# Nanobody Mutations against Ribose 5-Phosphate Isomerase

The target was ribose 5-phosphate isomerase from Bacillota.

Target sequence: MSNYFNDKRGQYEKIINILCEYKGINREKLLEILKDKECKYLFFLLIKKYGCDDMKMIQQDFPSINTKNINSNFRKAREKILLNTKIRNMYFEAENVLEKIE

Starting nanobody, numbered sequentially: QVQLAESGGGLVQPGGSLRLSCSASGGFDKIKYVGWYRQAPGKQRELVASIIQIIDELTNYADSVKGRFTISRDNVEKRVYLEMNNLKPEDTAVYYCNAQIRTTYYWGQGTQVTVSS

Predicted starting complex, target first:
């Protein structure tokens, strides 16, 4: 049952759930993730970190995202995590949940 | 409970080089972010260079030090370094390492760098 593609879908869903929790929204409102710059940058950092950046998968939830959007936002997010303590804290909290690091 | 220690500061002539080192009393493997900051007398502490390990190793530098300073991390020696080349009088400051484990930040005591003829 589990294969490489299914594992990435599962990781992607965990990332979405964490971000929805941060925003205080349910998954039906997931488009709001991209309206908050901090959650948007966190989203792109996490999908790249865990290899969940398959465009077909992401476009099911975010139809207007393309490869240029992913790469551009990821590049910006890399800058923000080095400079912005709030984004960095949010990232490491999410990483802990995803990997159960303690 | 993590204690950071900086070393490698000193007096150097303009154009000279120094290598600062930051070590931790324990938990180095849990440190994901390290920033080198500096503070000159009468000025606010400023970020000079930072390094983070997430997907790969990422670094950032203040504009005033780009091309002259290099931050690096050695996981075998368990140290973070700041290599400072072509030093200028305006680089004179106390240099601090700052490390993050999860959401907690730790600061070293600082090491003096003085660039003077």
């Amino acid at each position: 049952m589990s294969n490489y593609f299914n594992d990435k879908r599962g990781q992607y869903e965990k990332i979405i759930n964490i971000l929805c929790e941060y925003k205080g929204i349910n998954r039906e409102k997931l488009l709001e993730i991209l309206k908050d710059k901090e959650c948007k940058y966190l989203f792109f950092l996490l999908i790249k970190k865990y290899g969940c950046d398959d465009m077909k998968m992401i476009q099911q939830d975010f139809p207007s995202i393309n490869t240029k959007n992913i790469n551009s936002n990821f590049r910006k997010a890399r800058e923000k995590i080095l400079l912005n303590t709030k984004i960095r804290n949010m990232y490491f909290e999410a990483e802990n949940v995803l990997e159960k690091i303690e | 409970q993590v204690q950071l220690a900086e070393s490698g500061g000193g007096l150097v002539q303009p154009g000279g080089s120094l290598r600062l080192s930051c070590s931790a009393s324990g938990g180095f493997d849990k440190i994901k972010y390290v920033g080198w900051y500096r503070q000159a007398p009468g000025k606010q502490r400023e970020l000079v260079a930072s390094i983070i390990q997430i997907i790969d190793e990422l670094t950032n530098y203040a504009d005033s030090v780009k091309g002259r300073f290099t931050i690096s991390r050695d996981n075998v020696e368990k140290r973070v370094y700041l290599e400072m080349n072509n030093l200028k009088p305006e680089d004179t400051a106390v240099y601090y390492c700052n490390a993050q484990i999860r959401t907690t930040y730790y600061w070293g005591q600082g090491t003096q760098v003085t660039v003077s003829s």

All structures and binding outcomes here were computed, and none was measured.

## Tyr33→Asn + Tyr105→Gln

In the starting nanobody, the first incumbent, Tyr33 of CDR1 rested against target Arg88. Tyr105 of CDR3 touched Thr85 and Arg88, hydrogen-bonding to the latter. The predicted outcome, relative to the incumbent, was a large loss. No reliable pose emerged. Aromatic rings stack well against arginine, so removing both may have undermined the interface.

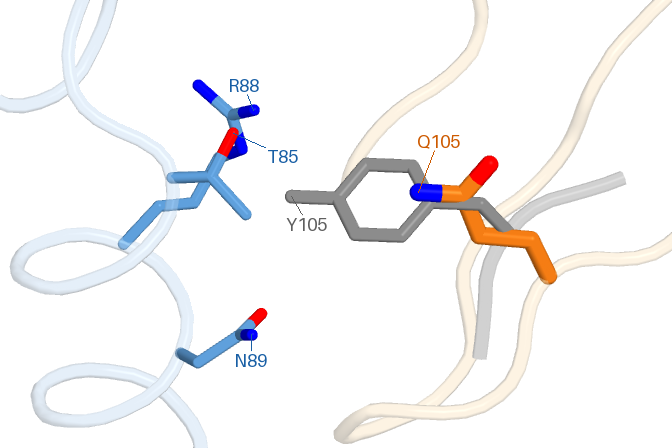
Tyr105→Gln near target Thr85, Arg88 and Asn89, with the old side chain gray, the new one orange and the target blue. Throughout, dashed lines are the polar contacts of just the one model drawn; the text counts only contacts that most of the models share.

## Ile52→Leu + Asp56→Glu

In CDR2, Ile52 contacted target Ile81, Leu82, Arg88 and Phe92, while Asp56 formed a salt bridge with Arg78. These mutations kept predicted binding steady and were not retained. Leu52 lost only Arg88, and Glu56 preserved the bridge, as suited two chemically conservative changes.

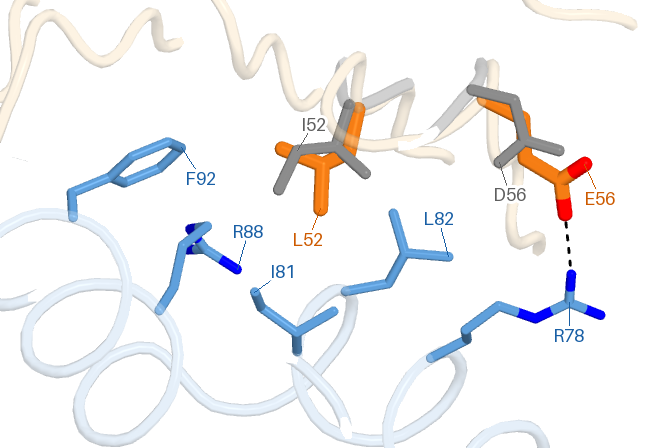
Ile52→Leu + Asp56→Glu with target Arg78, Ile81, Leu82, Arg88 and Phe92.

## Ile52→Leu + Ile101→Thr

Ile52 lay on that mostly hydrophobic target patch, whereas Ile101 of CDR3 had no steady contact. Modelled affinity was conserved, and the incumbent stayed. Leu52 held Ile81 and Leu82, and Thr101 grazed Phe92. Binder Arg102 gained Phe92 packing and a Glu95 salt bridge, perhaps offsetting the loss of Thr103's packing and Tyr105's hydrogen bond.

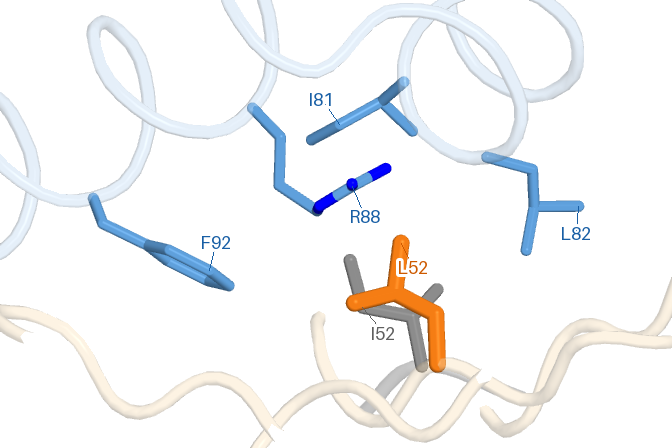
Ile52→Leu with target Ile81, Leu82, Arg88 and Phe92.

## Tyr33→Asp + Gln100→Phe

Tyr33 leaned on target Arg88, and Gln100 of CDR3 hydrogen-bonded to Arg88 and Asn89 while touching Phe92. The pair was predicted to be a severe setback. The complex could not be modelled confidently. Phenylalanine cannot supply glutamine's hydrogen bonds, and aspartate lacks a ring, so either change could have been responsible.

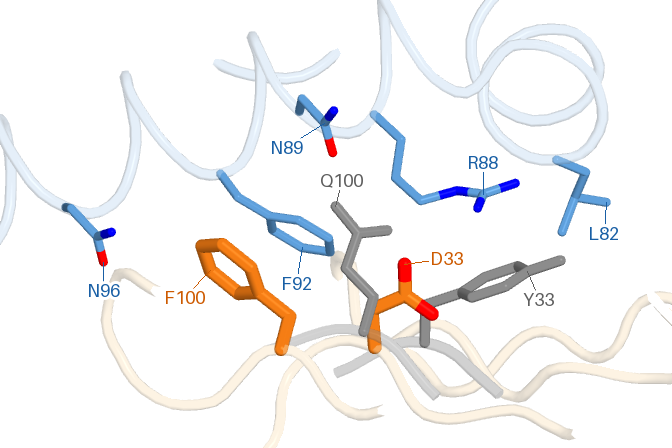
Tyr33→Asp + Gln100→Phe with target Leu82, Arg88, Asn89, Phe92 and Asn96.

## Tyr33→Ser + Tyr105→Glu

Both binder tyrosines touched target Arg88. Against the incumbent, the computed outcome was a heavy loss. Placement was again uncertain, suggesting that a possible glutamate–arginine attraction could not make up for the missing rings.

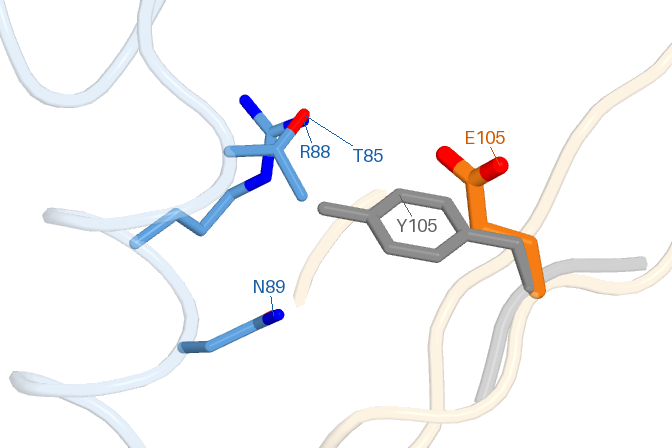
Tyr105→Glu with target Thr85, Arg88 and Asn89.

## Ile54→Met + Thr103→Ser

Ile54 of CDR2 touched target Ile81 and Tyr91 and made a backbone hydrogen bond to Lys49. Thr103 of CDR3 sat against Asn89 and Glu93. These mutations lowered predicted binding and were dropped. Met54 additionally reached Leu45 and Phe74, but Ser103 only brushed its partners, and binder Gln100 left Phe92. Looser CDR3 packing may have outweighed methionine's reach.

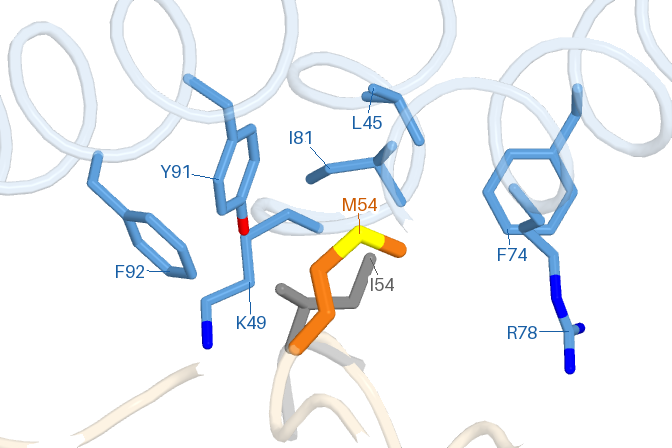
Ile54→Met with target Leu45, Lys49, Phe74, Ile81 and Tyr91.

## Ile54→Val + Ile55→Arg

Beside Ile54 and its bond to target Lys49, Ile55 lay against Lys48, Lys49 and Phe74. Modelled affinity was compromised, so the incumbent stood. Val54 kept only Tyr91, and Arg55 scarcely reached Lys48. A positive side chain was probably unwelcome beside the target's lysines.

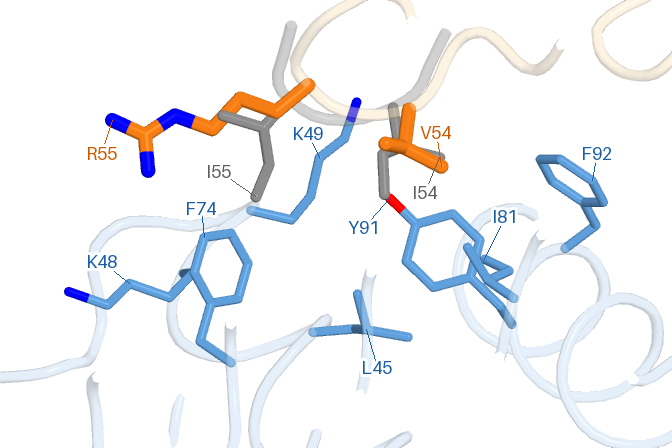
Ile54→Val + Ile55→Arg with target Lys48, Lys49, Phe74, Ile81 and Tyr91.

## Tyr33→Ile + Ile52→Val

Binder Tyr33 and Ile52 shared target Arg88, with Ile52 also covering the hydrophobic patch. This variant was likely a major setback for predicted binding. It yielded no trustworthy pose. Tyr33 had now been replaced in every such collapse, hinting that hydrophobicity alone could not substitute for it.

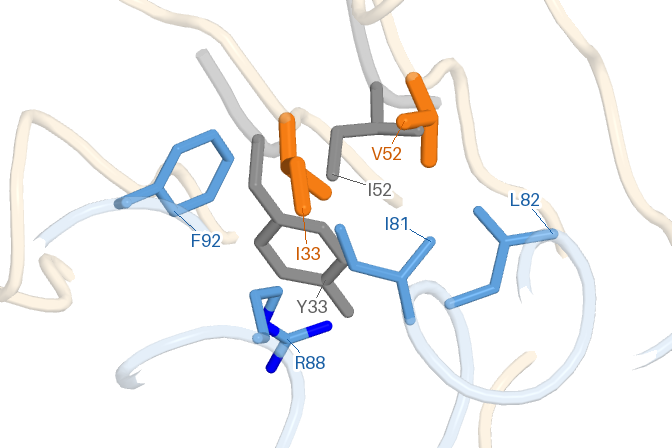
Tyr33→Ile + Ile52→Val with target Ile81, Leu82, Arg88 and Phe92.

## Ser50→Thr + Thr103→Ser

Ser50 of CDR2 grazed target Leu82, and Thr103 contacted Asn89 and Glu93. Compared with the incumbent, the predicted result was a loss. Thr50 added nothing, Ser103 had no steady contact, and binder Gln100 lost its hold on Arg88. Threonine's methyl group at 103 may have helped seat CDR3.

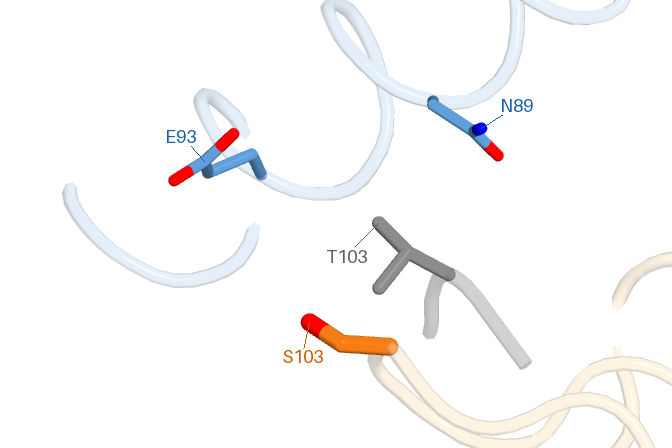
Thr103→Ser with target Asn89 and Glu93.

## Ile52→Thr + Ile55→Leu

Ile52 covered the patch around target Ile81, and Ile55 met the lysines and Phe74. The mutations reduced computed binding and were discarded. Thr52 retained only Leu82, and Leu55 lost Lys48, although binder Ile54 gained Arg88. A hydroxyl group probably suited the nonpolar patch poorly.

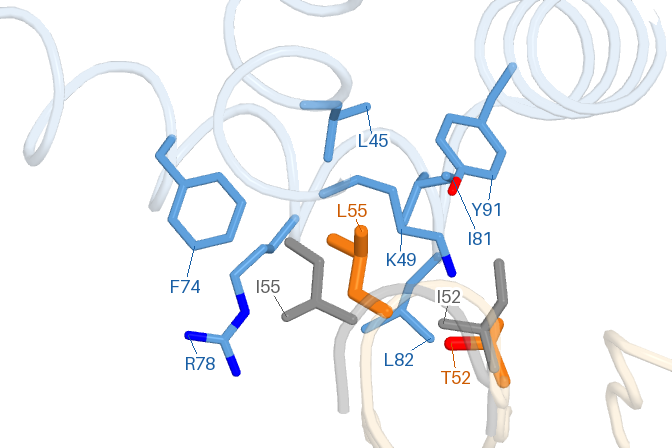
Ile52→Thr + Ile55→Leu with target Lys49, Phe74, Ile81 and Leu82.

## Tyr33→Thr + Thr103→Arg

Tyr33 touched target Arg88, while Thr103 touched Asn89 and Glu93. Predicted affinity was badly compromised. With no dependable pose, any pairing of Arg103 with Glu93 could not be assessed. Tyr33 remained the common suspect, although it was never mutated alone.

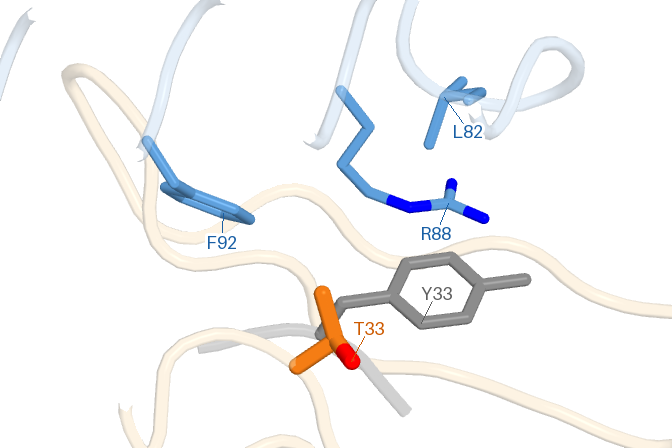
Tyr33→Thr with target Leu82, Arg88 and Phe92.

## Ile55→Glu + Leu58→Trp

In CDR2, Ile55 contacted target Lys48, Lys49 and Phe74, and Leu58 touched only Arg78. The pair was a predicted improvement and became the incumbent.

Trp58 spread across Leu45, Phe74, Arg78 and Ile81. Glu55 lay against Lys49 without a salt bridge, and binder Ser50 gained a hydrogen bond to the backbone of Leu82. Meanwhile, binder Asp56 lost its bridge, and Ile54 lost Ile81 and its backbone bond. The broad indole ring and an acid near the lysines plausibly outweighed those costs.

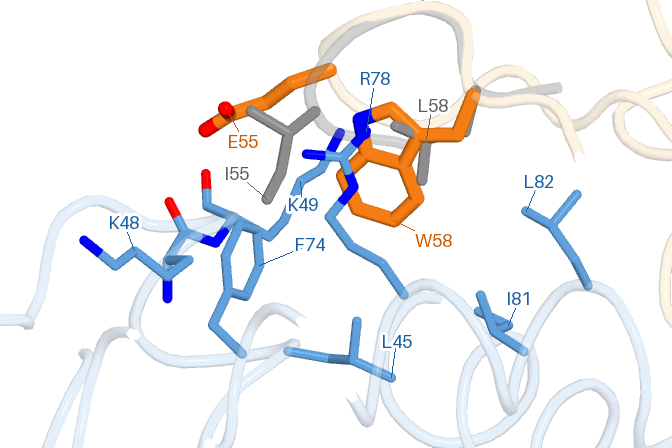
Ile55→Glu + Leu58→Trp with target Leu45, Lys48, Lys49, Phe74, Arg78 and Ile81.

## Trp58→Ile + Thr103→Ser

Trp58 spanned target Leu45, Phe74, Arg78 and Ile81, and Thr103 still met Asn89 and Glu93. The modelled outcome against the new incumbent was a loss. Ile58 reached only Arg78 and Leu82, and Ser103 skimmed Asn89. The binder recovered Asp56's bridge but lost Ser50's hydrogen bond. Both smaller side chains probably gave up useful surface.

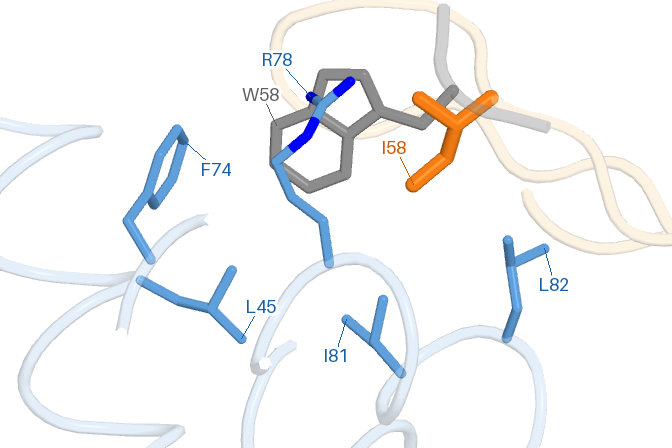
Trp58→Ile with target Leu45, Phe74, Arg78, Ile81 and Leu82.

## Ile54→Val + Tyr105→Gln

Ile54 now touched target Lys49 and Tyr91, while Tyr105 engaged Thr85 and Arg88. These mutations raised predicted binding and were carried forward.

Val54 kept both partners and restored the backbone bond to Lys49, whereas Gln105 merely grazed Thr85. Binder Tyr33 gained Phe92 and Glu55 gained Lys48, although Arg102 approached the like-charged target Lys100. Valine may have let the loop settle closer, now with glutamate beside it instead of the arginine of its earlier loss. Tyr105 appeared dispensable here, strengthening the suspicion that Tyr33 explained the earlier collapses.

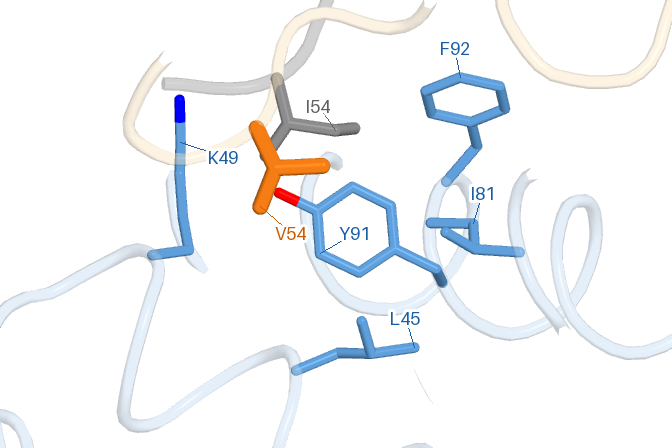
Ile54→Val with target Leu45, Lys49, Ile81, Tyr91 and Phe92.

## Val54→Ile + Trp58→Leu

Val54 held target Lys49 and Tyr91, and Trp58 now covered Leu45, Lys48, Arg78 and Ile81. Restoring the starting residues compromised computed affinity, and the incumbent remained. Ile54 kept only Tyr91, and Leu58 touched just Arg78 and Leu82. The binder also lost Ser50's hydrogen bond, Tyr33's Phe92 contact and Glu55's Lys48 contact. Asp56's bridge returned, but apparently could not compensate.

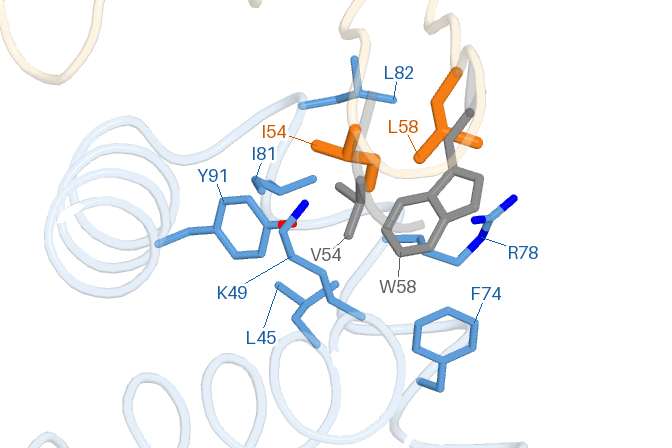
Val54→Ile + Trp58→Leu with target Leu45, Lys49, Arg78, Ile81, Leu82 and Tyr91.

## Ile51→Trp + Ile52→Val

In CDR2, Ile51 barely reached target Leu82, while Ile52 contacted Ile81, Leu82, Arg88 and Phe92. The variant was an expected improvement in binding and became the incumbent. Trp51 still only grazed Leu82, and Val52 kept just Ile81 and Leu82, so the contacts did not explain the gain. Valine was evidently tolerated here, which again pointed to Tyr33 in the earlier Tyr33→Ile + Ile52→Val variant.

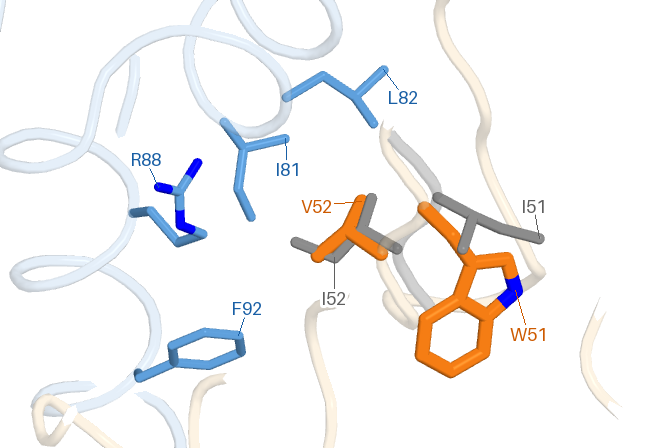
Ile51→Trp + Ile52→Val with target Ile81, Leu82, Arg88 and Phe92.

## Val52→Leu + Val54→Ile

Val52 sat on target Ile81 and Leu82, and Val54 touched Tyr91 and Lys49, with a backbone bond to the latter. Relative to the incumbent, the predicted outcome was a large loss. Both replacements kept their packing partners, but the backbone bond vanished. Binder Glu55 and Trp58 left Lys48, and Gln100 stopped packing against Arg88, although Trp58 gained Phe74 and Leu82. Because Leu52 had been tolerated earlier, the extra bulk probably mattered only in this remodelled loop.

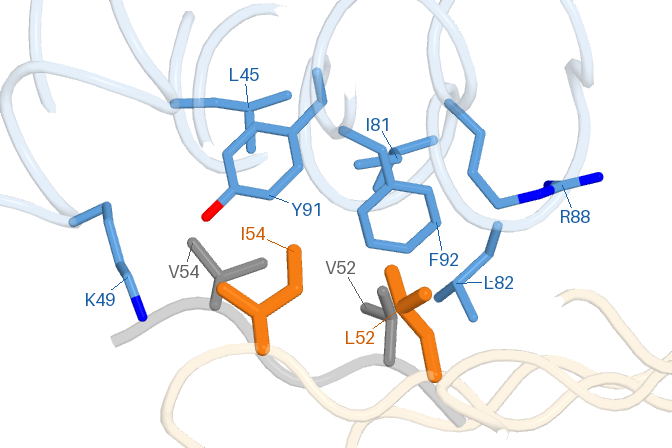
Val52→Leu + Val54→Ile with target Lys49, Ile81, Leu82 and Tyr91.

## The final design

The best design carried Ile51→Trp + Ile52→Val + Ile54→Val + Ile55→Glu + Leu58→Trp + Tyr105→Gln. It was predicted to bind far better than the starting nanobody, with a confidently modelled interface.

Final sequence: QVQLAESGGGLVQPGGSLRLSCSASGGFDKIKYVGWYRQAPGKQRELVASWVQVEDEWTNYADSVKGRFTISRDNVEKRVYLEMNNLKPEDTAVYYCNAQIRTTQYWGQGTQVTVSS

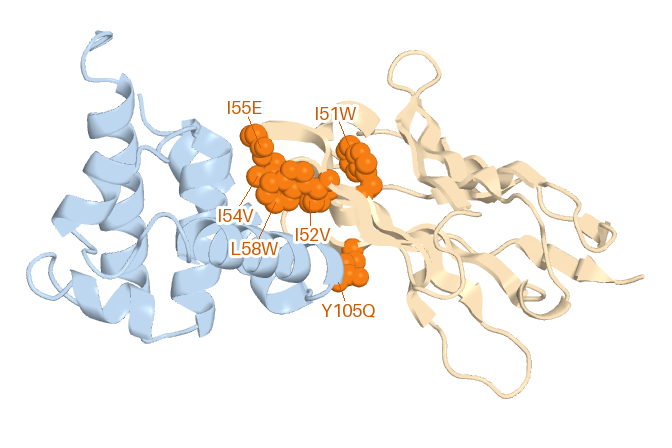
The final complex, with the target pale blue, the binder pale orange and the mutated side chains as orange spheres.

## What the target wanted

Mutations came in pairs, so each preference was an inference. On the helical surface around target Arg88 and Phe92, the predictions favored keeping binder Tyr33, with Gln100 hydrogen-bonding to Arg88 and Asn89 and Thr103 resting on Asn89 and Glu93. Binder position 105 did not need a ring.

In CDR2, they favored a large aromatic residue at 58 across target Leu45, Lys48, Arg78 and Ile81, and glutamate at 55 beside the lysines. Alongside these, compact valines suited 52, on Ile81 and Leu82, and 54, on Tyr91 with a backbone bond to Lys49. Ser50 bonded to the backbone of target Leu82, while Trp51 had no clear role.

The predictions argued against replacing binder Tyr33, shrinking Trp58 or Thr103, placing a positive charge at 55 or a polar residue at 52, and enlarging the valines once Trp58 was present. Preserving the salt bridge from Asp56 to target Arg78 appeared unnecessary.